# Side-chain swaps in an antibody Fv against a Bacillales post-transcriptional regulator

The target is a post-transcriptional regulator from Bacillales.

Target sequence: MSEKELMRCIEDLCNIKAEEFRMYGYENVTGEQIWACVSENYRRGWPRLNRLVNDIMSLKANRFMNWLMLSVYKD

Starting Fv, with heavy (HC) and light (LC) chains each numbered sequentially: VH: EVQLVESGGGLVQPGGSLRLSCAASEFISGFYGMSWVRQAPGKGLEWVSVIRPFGKTYYADSVKGRFTISRDSSKNTLYLQMNSLRAEDTAVYYCARQDGNSASDYWGQGTLVTVSS VL: DIQMTQPPSPLFASVGDRVTITCRASQSISYALAWYQQKPGKAPKLLIYKASNLESGVPSRFSGSGSETEFTLTISSLQPDDFATYYCQQHYSSSYTFGQGTKVEIK

The two are predicted to dock like this:
Amino acid sequence: MSEKELMRCIEDLCNIKAEEFRMYGYENVTGEQIWACVSENYRRGWPRLNRLVNDIMSLKANRFMNWLMLSVYKD
Amino acid sequence: EVQLVESGGGLVQPGGSLRLSCAASEFISGFYGMSWVRQAPGKGLEWVSVIRPFGKTYYADSVKGRFTISRDSSKNTLYLQMNSLRAEDTAVYYCARQDGNSASDYWGQGTLVTVSS
Amino acid sequence: DIQMTQPPSPLFASVGDRVTITCRASQSISYALAWYQQKPGKAPKLLIYKASNLESGVPSRFSGSGSETEFTLTISSLQPDDFATYYCQQHYSSSYTFGQGTKVEIK
Repeated sequence: MSEKELMRCIEDLCNIKAEEFRMYGYENVTGEQIWACVSENYRRGWPRLNRLVNDIMSLKANRFMNWLMLSVYKD
Repeated sequence: EVQLVESGGGLVQPGGSLRLSCAASEFISGFYGMSWVRQAPGKGLEWVSVIRPFGKTYYADSVKGRFTISRDSSKNTLYLQMNSLRAEDTAVYYCARQDGNSASDYWGQGTLVTVSS
Repeated sequence: DIQMTQPPSPLFASVGDRVTITCRASQSISYALAWYQQKPGKAPKLLIYKASNLESGVPSRFSGSGSETEFTLTISSLQPDDFATYYCQQHYSSSYTFGQGTKVEIK
């Protein structure tokens, strides 16, 4: 899998997760915010793809909202 | 360990153009934010531009419309196209990788751009 | 843009001193503040991110505190290697502005 294909896959997963949170009523959640939250744990190392996918798909809304309140980009 | 190496700096006349490159040692540039930060001689650090994961780009007001940041993931290389250069653009230009918190954890050693007649 | 303000340079100190450097933001940036050390002719080095988290490999004599608009970098016992310029940077907004820097010089 090329890096370009992998990045598209990761972006799609993050957008799916963002839509999941919007369906729960959390307004204005974006895929980039999902990625920023998940990738915070990858400071020094890149995880294997299966861990990366699991980290995105298993992200809980309360953990994301806590992260958002404490570490959010304003854009 | 990530190593960043800038190149493409040099002497250029006002109104000219220059393209800076930043080669990364590892296959990771597409998954991290990458930024350009400059430092005029004897002055402080000034953020110039960033390319985020998923391709969004942002620019300092002082360079917007003149500079373009881009990334070629097949070559693991970050670029800064600088057009309509001015004397105030004279600086050492660093590339830096942002971690997941958008703090810059790896830096190159910089490349000097001098804009003078 | 969010303006970041540091105290006037230079700050004079002796080896063994407790050194405190402040940084103020023009608006709340939560905890999204980084500190960098820079020596002449060298690239900056990340010391602290998210206001108080020590970067791997940075000596424990460095610490950070603060939130919202007011932040502090502390060196508990200044060492010869610590004479340098220190910059704060907000990583809250995509403009990623730096403070003007605070140079720590030998007294």

All structures and binding outcomes here are computed predictions, not laboratory measurements.

## The light-chain loops and CDR-H3

The LC A32L variant, set against the starting design, is predicted to be a stronger binder. In CDR-L1, alanine makes no lasting contact, whereas leucine reaches target S71. HC N101 also gains hydrogen bonds to target S71 and E40, so the longer side chain may help seat the neighbouring loop. This variant becomes the baseline.

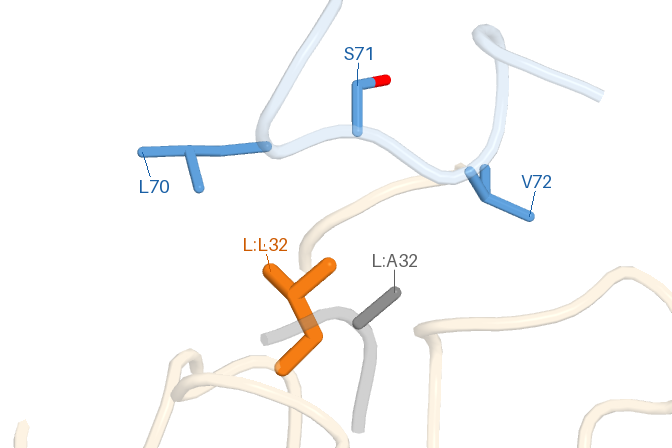
LC A32L beside target L70, S71 and V72, with the old side chain gray, the new one orange and target residues blue. Dashes in these pictures mark polar contacts in a single prediction; the description keeps to bonds found in a majority of the models.

For HC G100Y, we would expect weaker binding than the baseline's. This CDR-H3 glycine only grazes target V72 and Y73. Tyrosine lies against target E32, A36 and W67, but HC N101 loses hydrogen bonds to target E40 and the V72 backbone, suggesting that the ring displaces the loop.

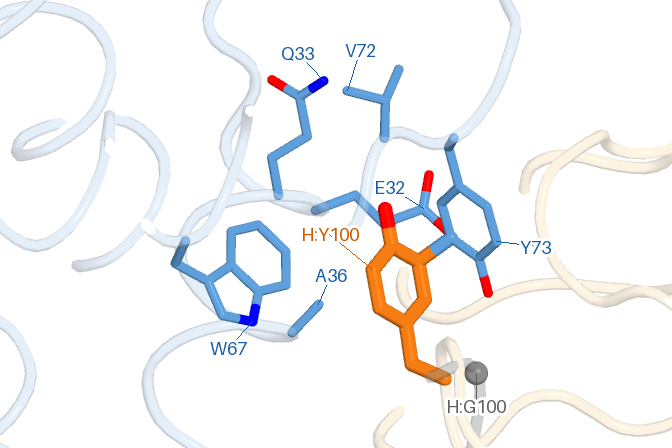
HC G100Y with target E32, A36, W67, V72 and Y73.

The LC S93V swap is predicted to hurt binding. In CDR-L3, serine skims target V72 and D75, while valine rests on target K74. That gain may not make up for HC N101 losing its hold on target S71 and V72.

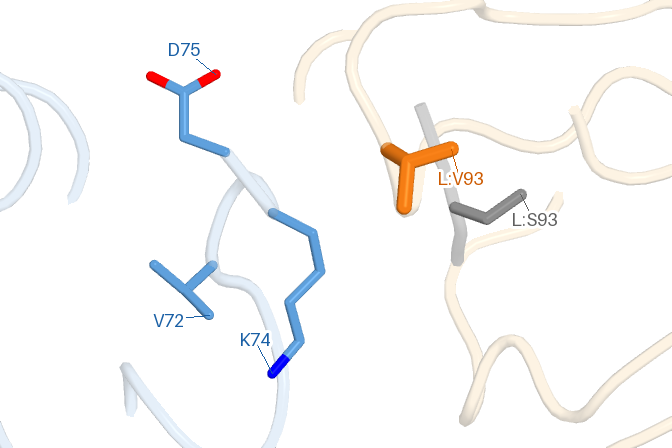
LC S93V with target V72, K74 and D75.

If we introduce HC D99F, modelled binding stays about level. The CDR-H3 aspartate forms a salt bridge with target R43, and phenylalanine keeps only the packing. New polar contacts elsewhere, including a salt bridge from HC R52 to target D75, may offset the loss. The baseline is unchanged.

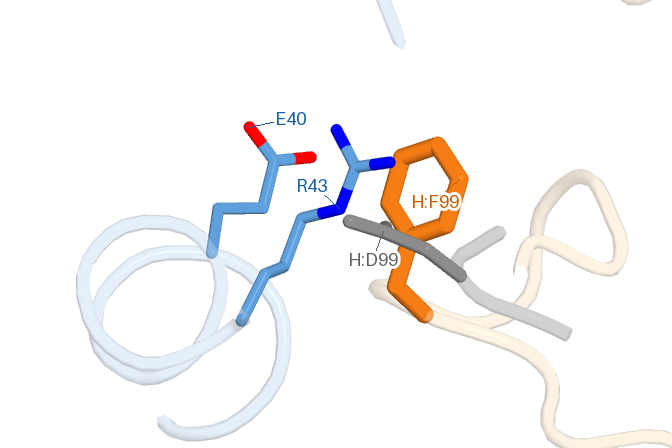
HC D99F with target E40 and R43.

## The heavy-chain loops

With HC F54S, predicted affinity falls sharply. The CDR-H2 phenylalanine nestles among target E11, C14, G31, E32 and W35, and with serine the binder has no reliable placement. A small polar group presumably cannot replace the broad ring on this helical surface.

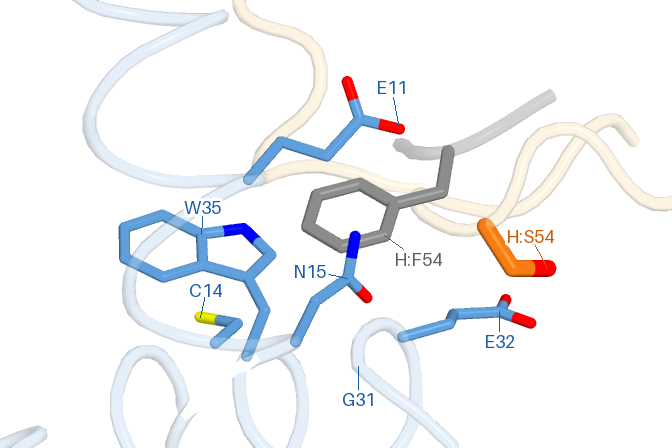
HC F54S laid onto the baseline pose, with target E11, C14, G31, E32 and W35.

When HC R97H is introduced, the modelled complex is much weaker. Arginine, at the base of CDR-H3, only brushes target R43, and histidine makes no persistent contact. So small a direct change hardly explains the drop. HC N101 lets go of target S71 and V72, so the arginine may support the loop's shape.

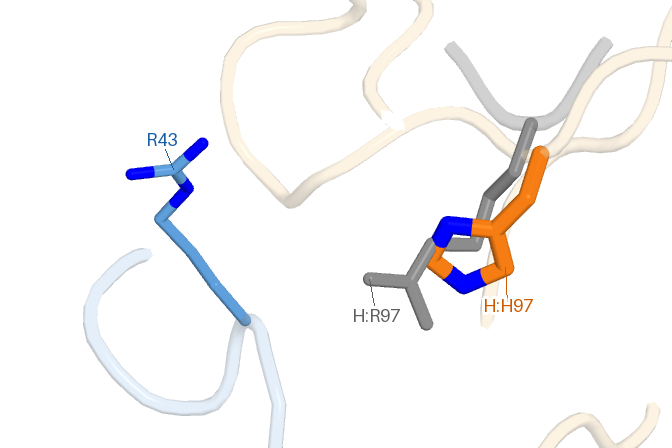
HC R97H with target R43.

The HC D99R variant is predicted to be a far weaker binder than the baseline. Arginine still lies against target R43, but the salt bridge gives way to neighbouring positive charges. Repulsion is the likely cost, since the uncharged phenylalanine is tolerated on this baseline.

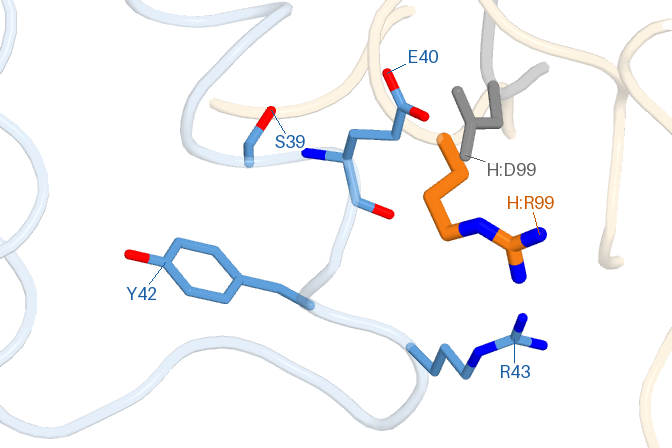
HC D99R with target S39, E40, Y42 and R43.

For HC Y32F, we would expect stronger binding than the baseline's. The CDR-H1 tyrosine rests on target W46, while phenylalanine extends that contact to target Y42 and R43. Without its hydroxyl, the ring may settle more closely against these aromatic and long side chains. LC Y49 also gains a hydrogen bond to target R44. The swap joins LC A32L in the baseline.

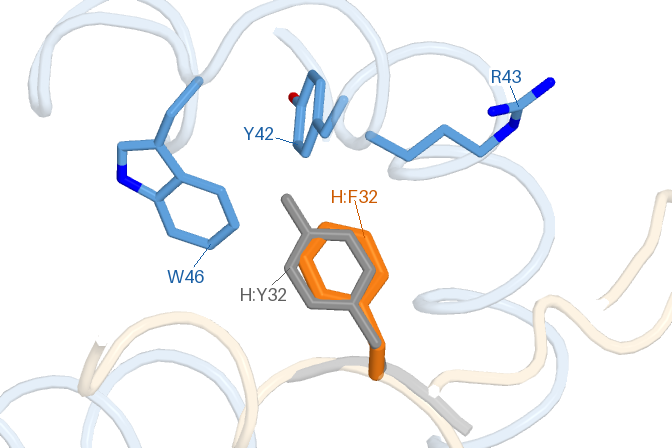
HC Y32F with target Y42, R43 and W46.

The HC N101H swap is predicted to hurt binding. Asparagine fits against target S71 and Y73 and hydrogen-bonds to the V72 backbone, whereas histidine lies against target E40. The compact amide seems better matched to that stretch of backbone than the larger ring.

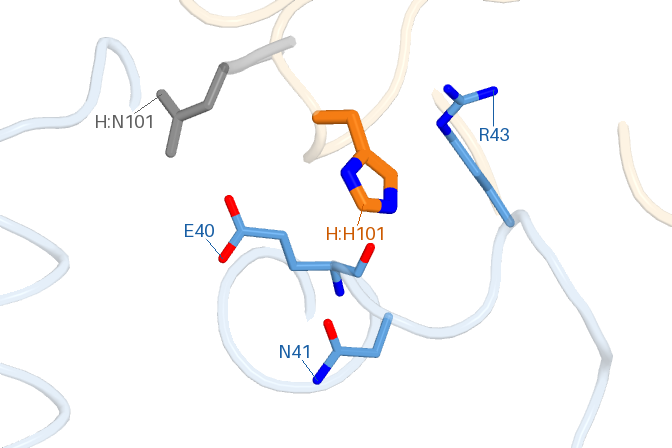
HC N101H, with the old binder laid onto the new pose, near target E40, N41 and R43.

If we introduce HC G100Y on this newer baseline, predicted binding is much looser. Tyrosine trades glycine's glancing contact with target V72 and Y73 for packing on target A36, and HC N101 leaves target S71, V72 and Y73. On both baselines, bulk here appears to dislodge the adjacent asparagine.

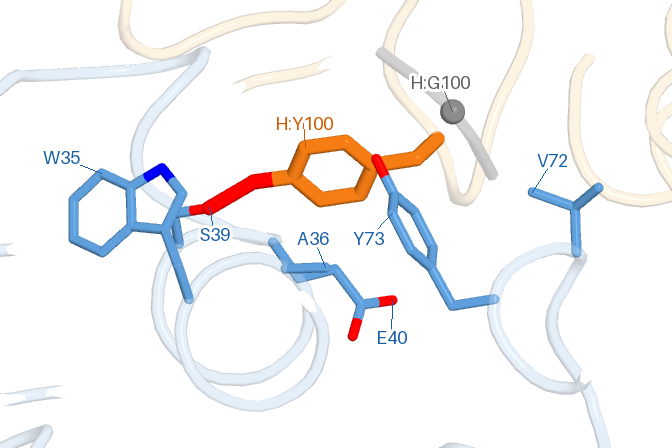
HC G100Y with target W35, A36, S39, E40, V72 and Y73.

With HC D99F on the newer baseline, computed affinity falls. Here aspartate only skirts target E40 and R43, so there is no steady salt bridge to lose. Phenylalanine packs against target R43, but HC R97 brings its positive charge close to that residue, and LC Y49 loses its bond to target R44. These indirect changes may explain why a previously neutral swap now has a cost.

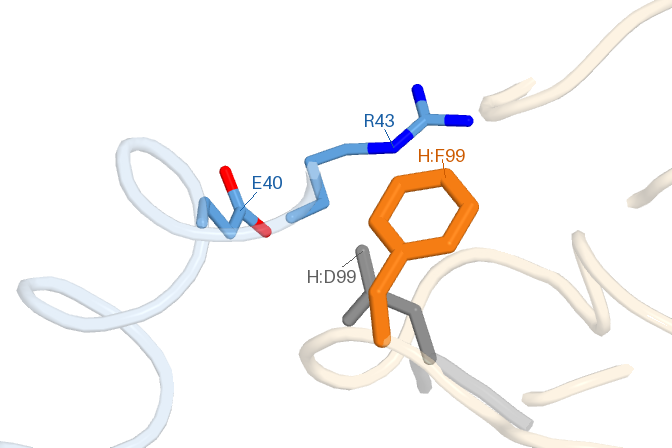
HC D99F with target E40 and R43.

When HC P53W is introduced, the modelled complex is much weaker. The CDR-H2 proline sits on target W35, and tryptophan spreads further, over target M7, I10 and E11. However, HC F54 loses target M7 and C14, suggesting that the large ring crowds its neighbour. Losing proline's rigidity may also matter.

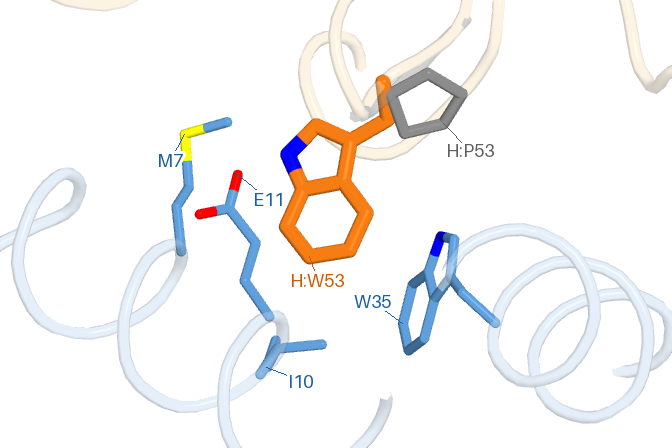
HC P53W with target M7, I10, E11 and W35.

## CDR-L2 and CDR-H3 near target R43 and R44

The LC S56L variant is predicted to bind about as well as the baseline. Neither serine nor leucine holds a contact from this CDR-L2 position, so the added hydrophobic surface seems to go unused. Serine is retained.

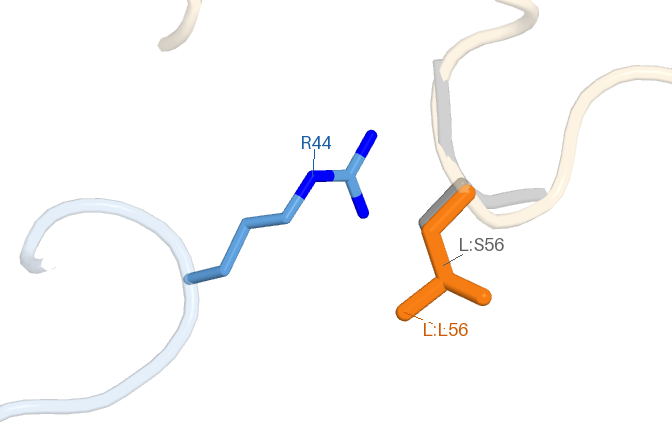
LC S56L with target R44.

For HC D105S, we would expect weaker binding than the baseline's. This CDR-H3 aspartate lies against target R43 and forms a salt bridge, while serine offers just a hydrogen bond. HC D99 takes up a salt bridge with target R43, but apparently cannot make good the missing charge.

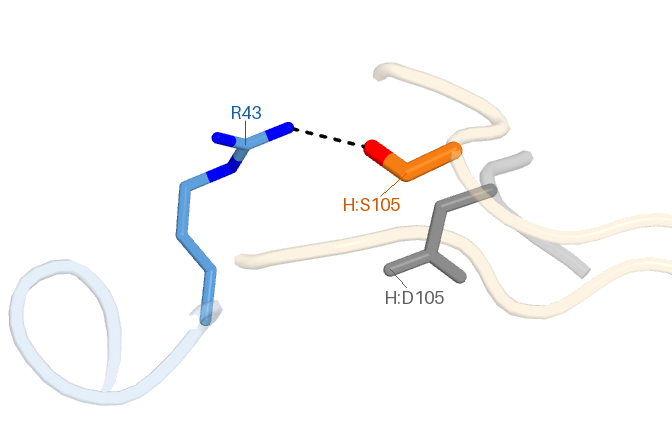
HC D105S with target R43.

The HC D99K swap is predicted to hurt binding severely. In place of aspartate's marginal contact with target E40 and R43, lysine sets a positive charge beside R43. The binder shifts, and HC F32 loses target R43 while HC N101 loses target S71. As with arginine here, repulsion is the probable cause.

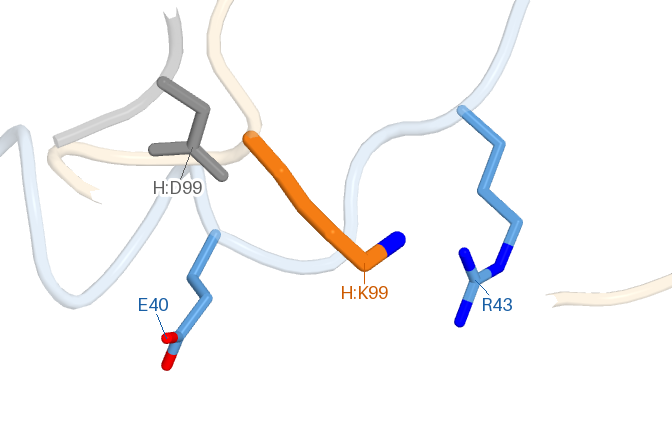
HC D99K with target E40 and R43.

## What the target asks of a binder

The best design carries LC A32L and HC Y32F. It is predicted to bind far better than the starting Fv, with moderate confidence in its modelled interface.

Final sequence: VH: EVQLVESGGGLVQPGGSLRLSCAASEFISGFFGMSWVRQAPGKGLEWVSVIRPFGKTYYADSVKGRFTISRDSSKNTLYLQMNSLRAEDTAVYYCARQDGNSASDYWGQGTLVTVSS VL: DIQMTQPPSPLFASVGDRVTITCRASQSISYLLAWYQQKPGKAPKLLIYKASNLESGVPSRFSGSGSETEFTLTISSLQPDDFATYYCQQHYSSSYTFGQGTKVEIK

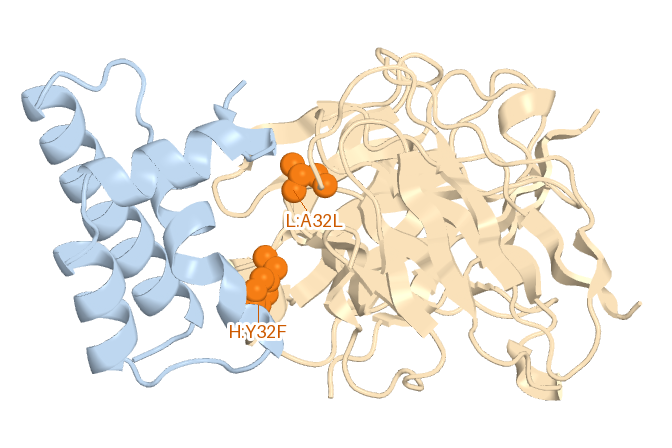
The final complex, with the target pale blue, the binder pale orange and side chains that differ from the start as orange spheres.

The predictions favor aromatic rings on the target's helical surface: HC F54 against C14, E32 and W35, HC F31 against L6, M7, I10 and W46, and HC F32 against Y42, R43 and W46. Only HC positions 54 and 32 test this directly. Beside target S71 to Y73, they favor leucine at LC 32 and a compact, hydrogen-bonding asparagine at HC 101, next to glycine at HC 100.

Charges should be complementary. Target R43 pairs with HC D105 and LC E55, and HC 99 is best left acidic. The untested HC R52 and LC K50 pair with target E32 and E40, respectively. HC R97 is worth keeping despite its scant direct contact.

The predictions argue against positive charge at HC 99, a small polar residue at HC 54, and large rings at HC 53 or 100. New contacts, as with valine at LC 93, tend not to pay when established ones are lost.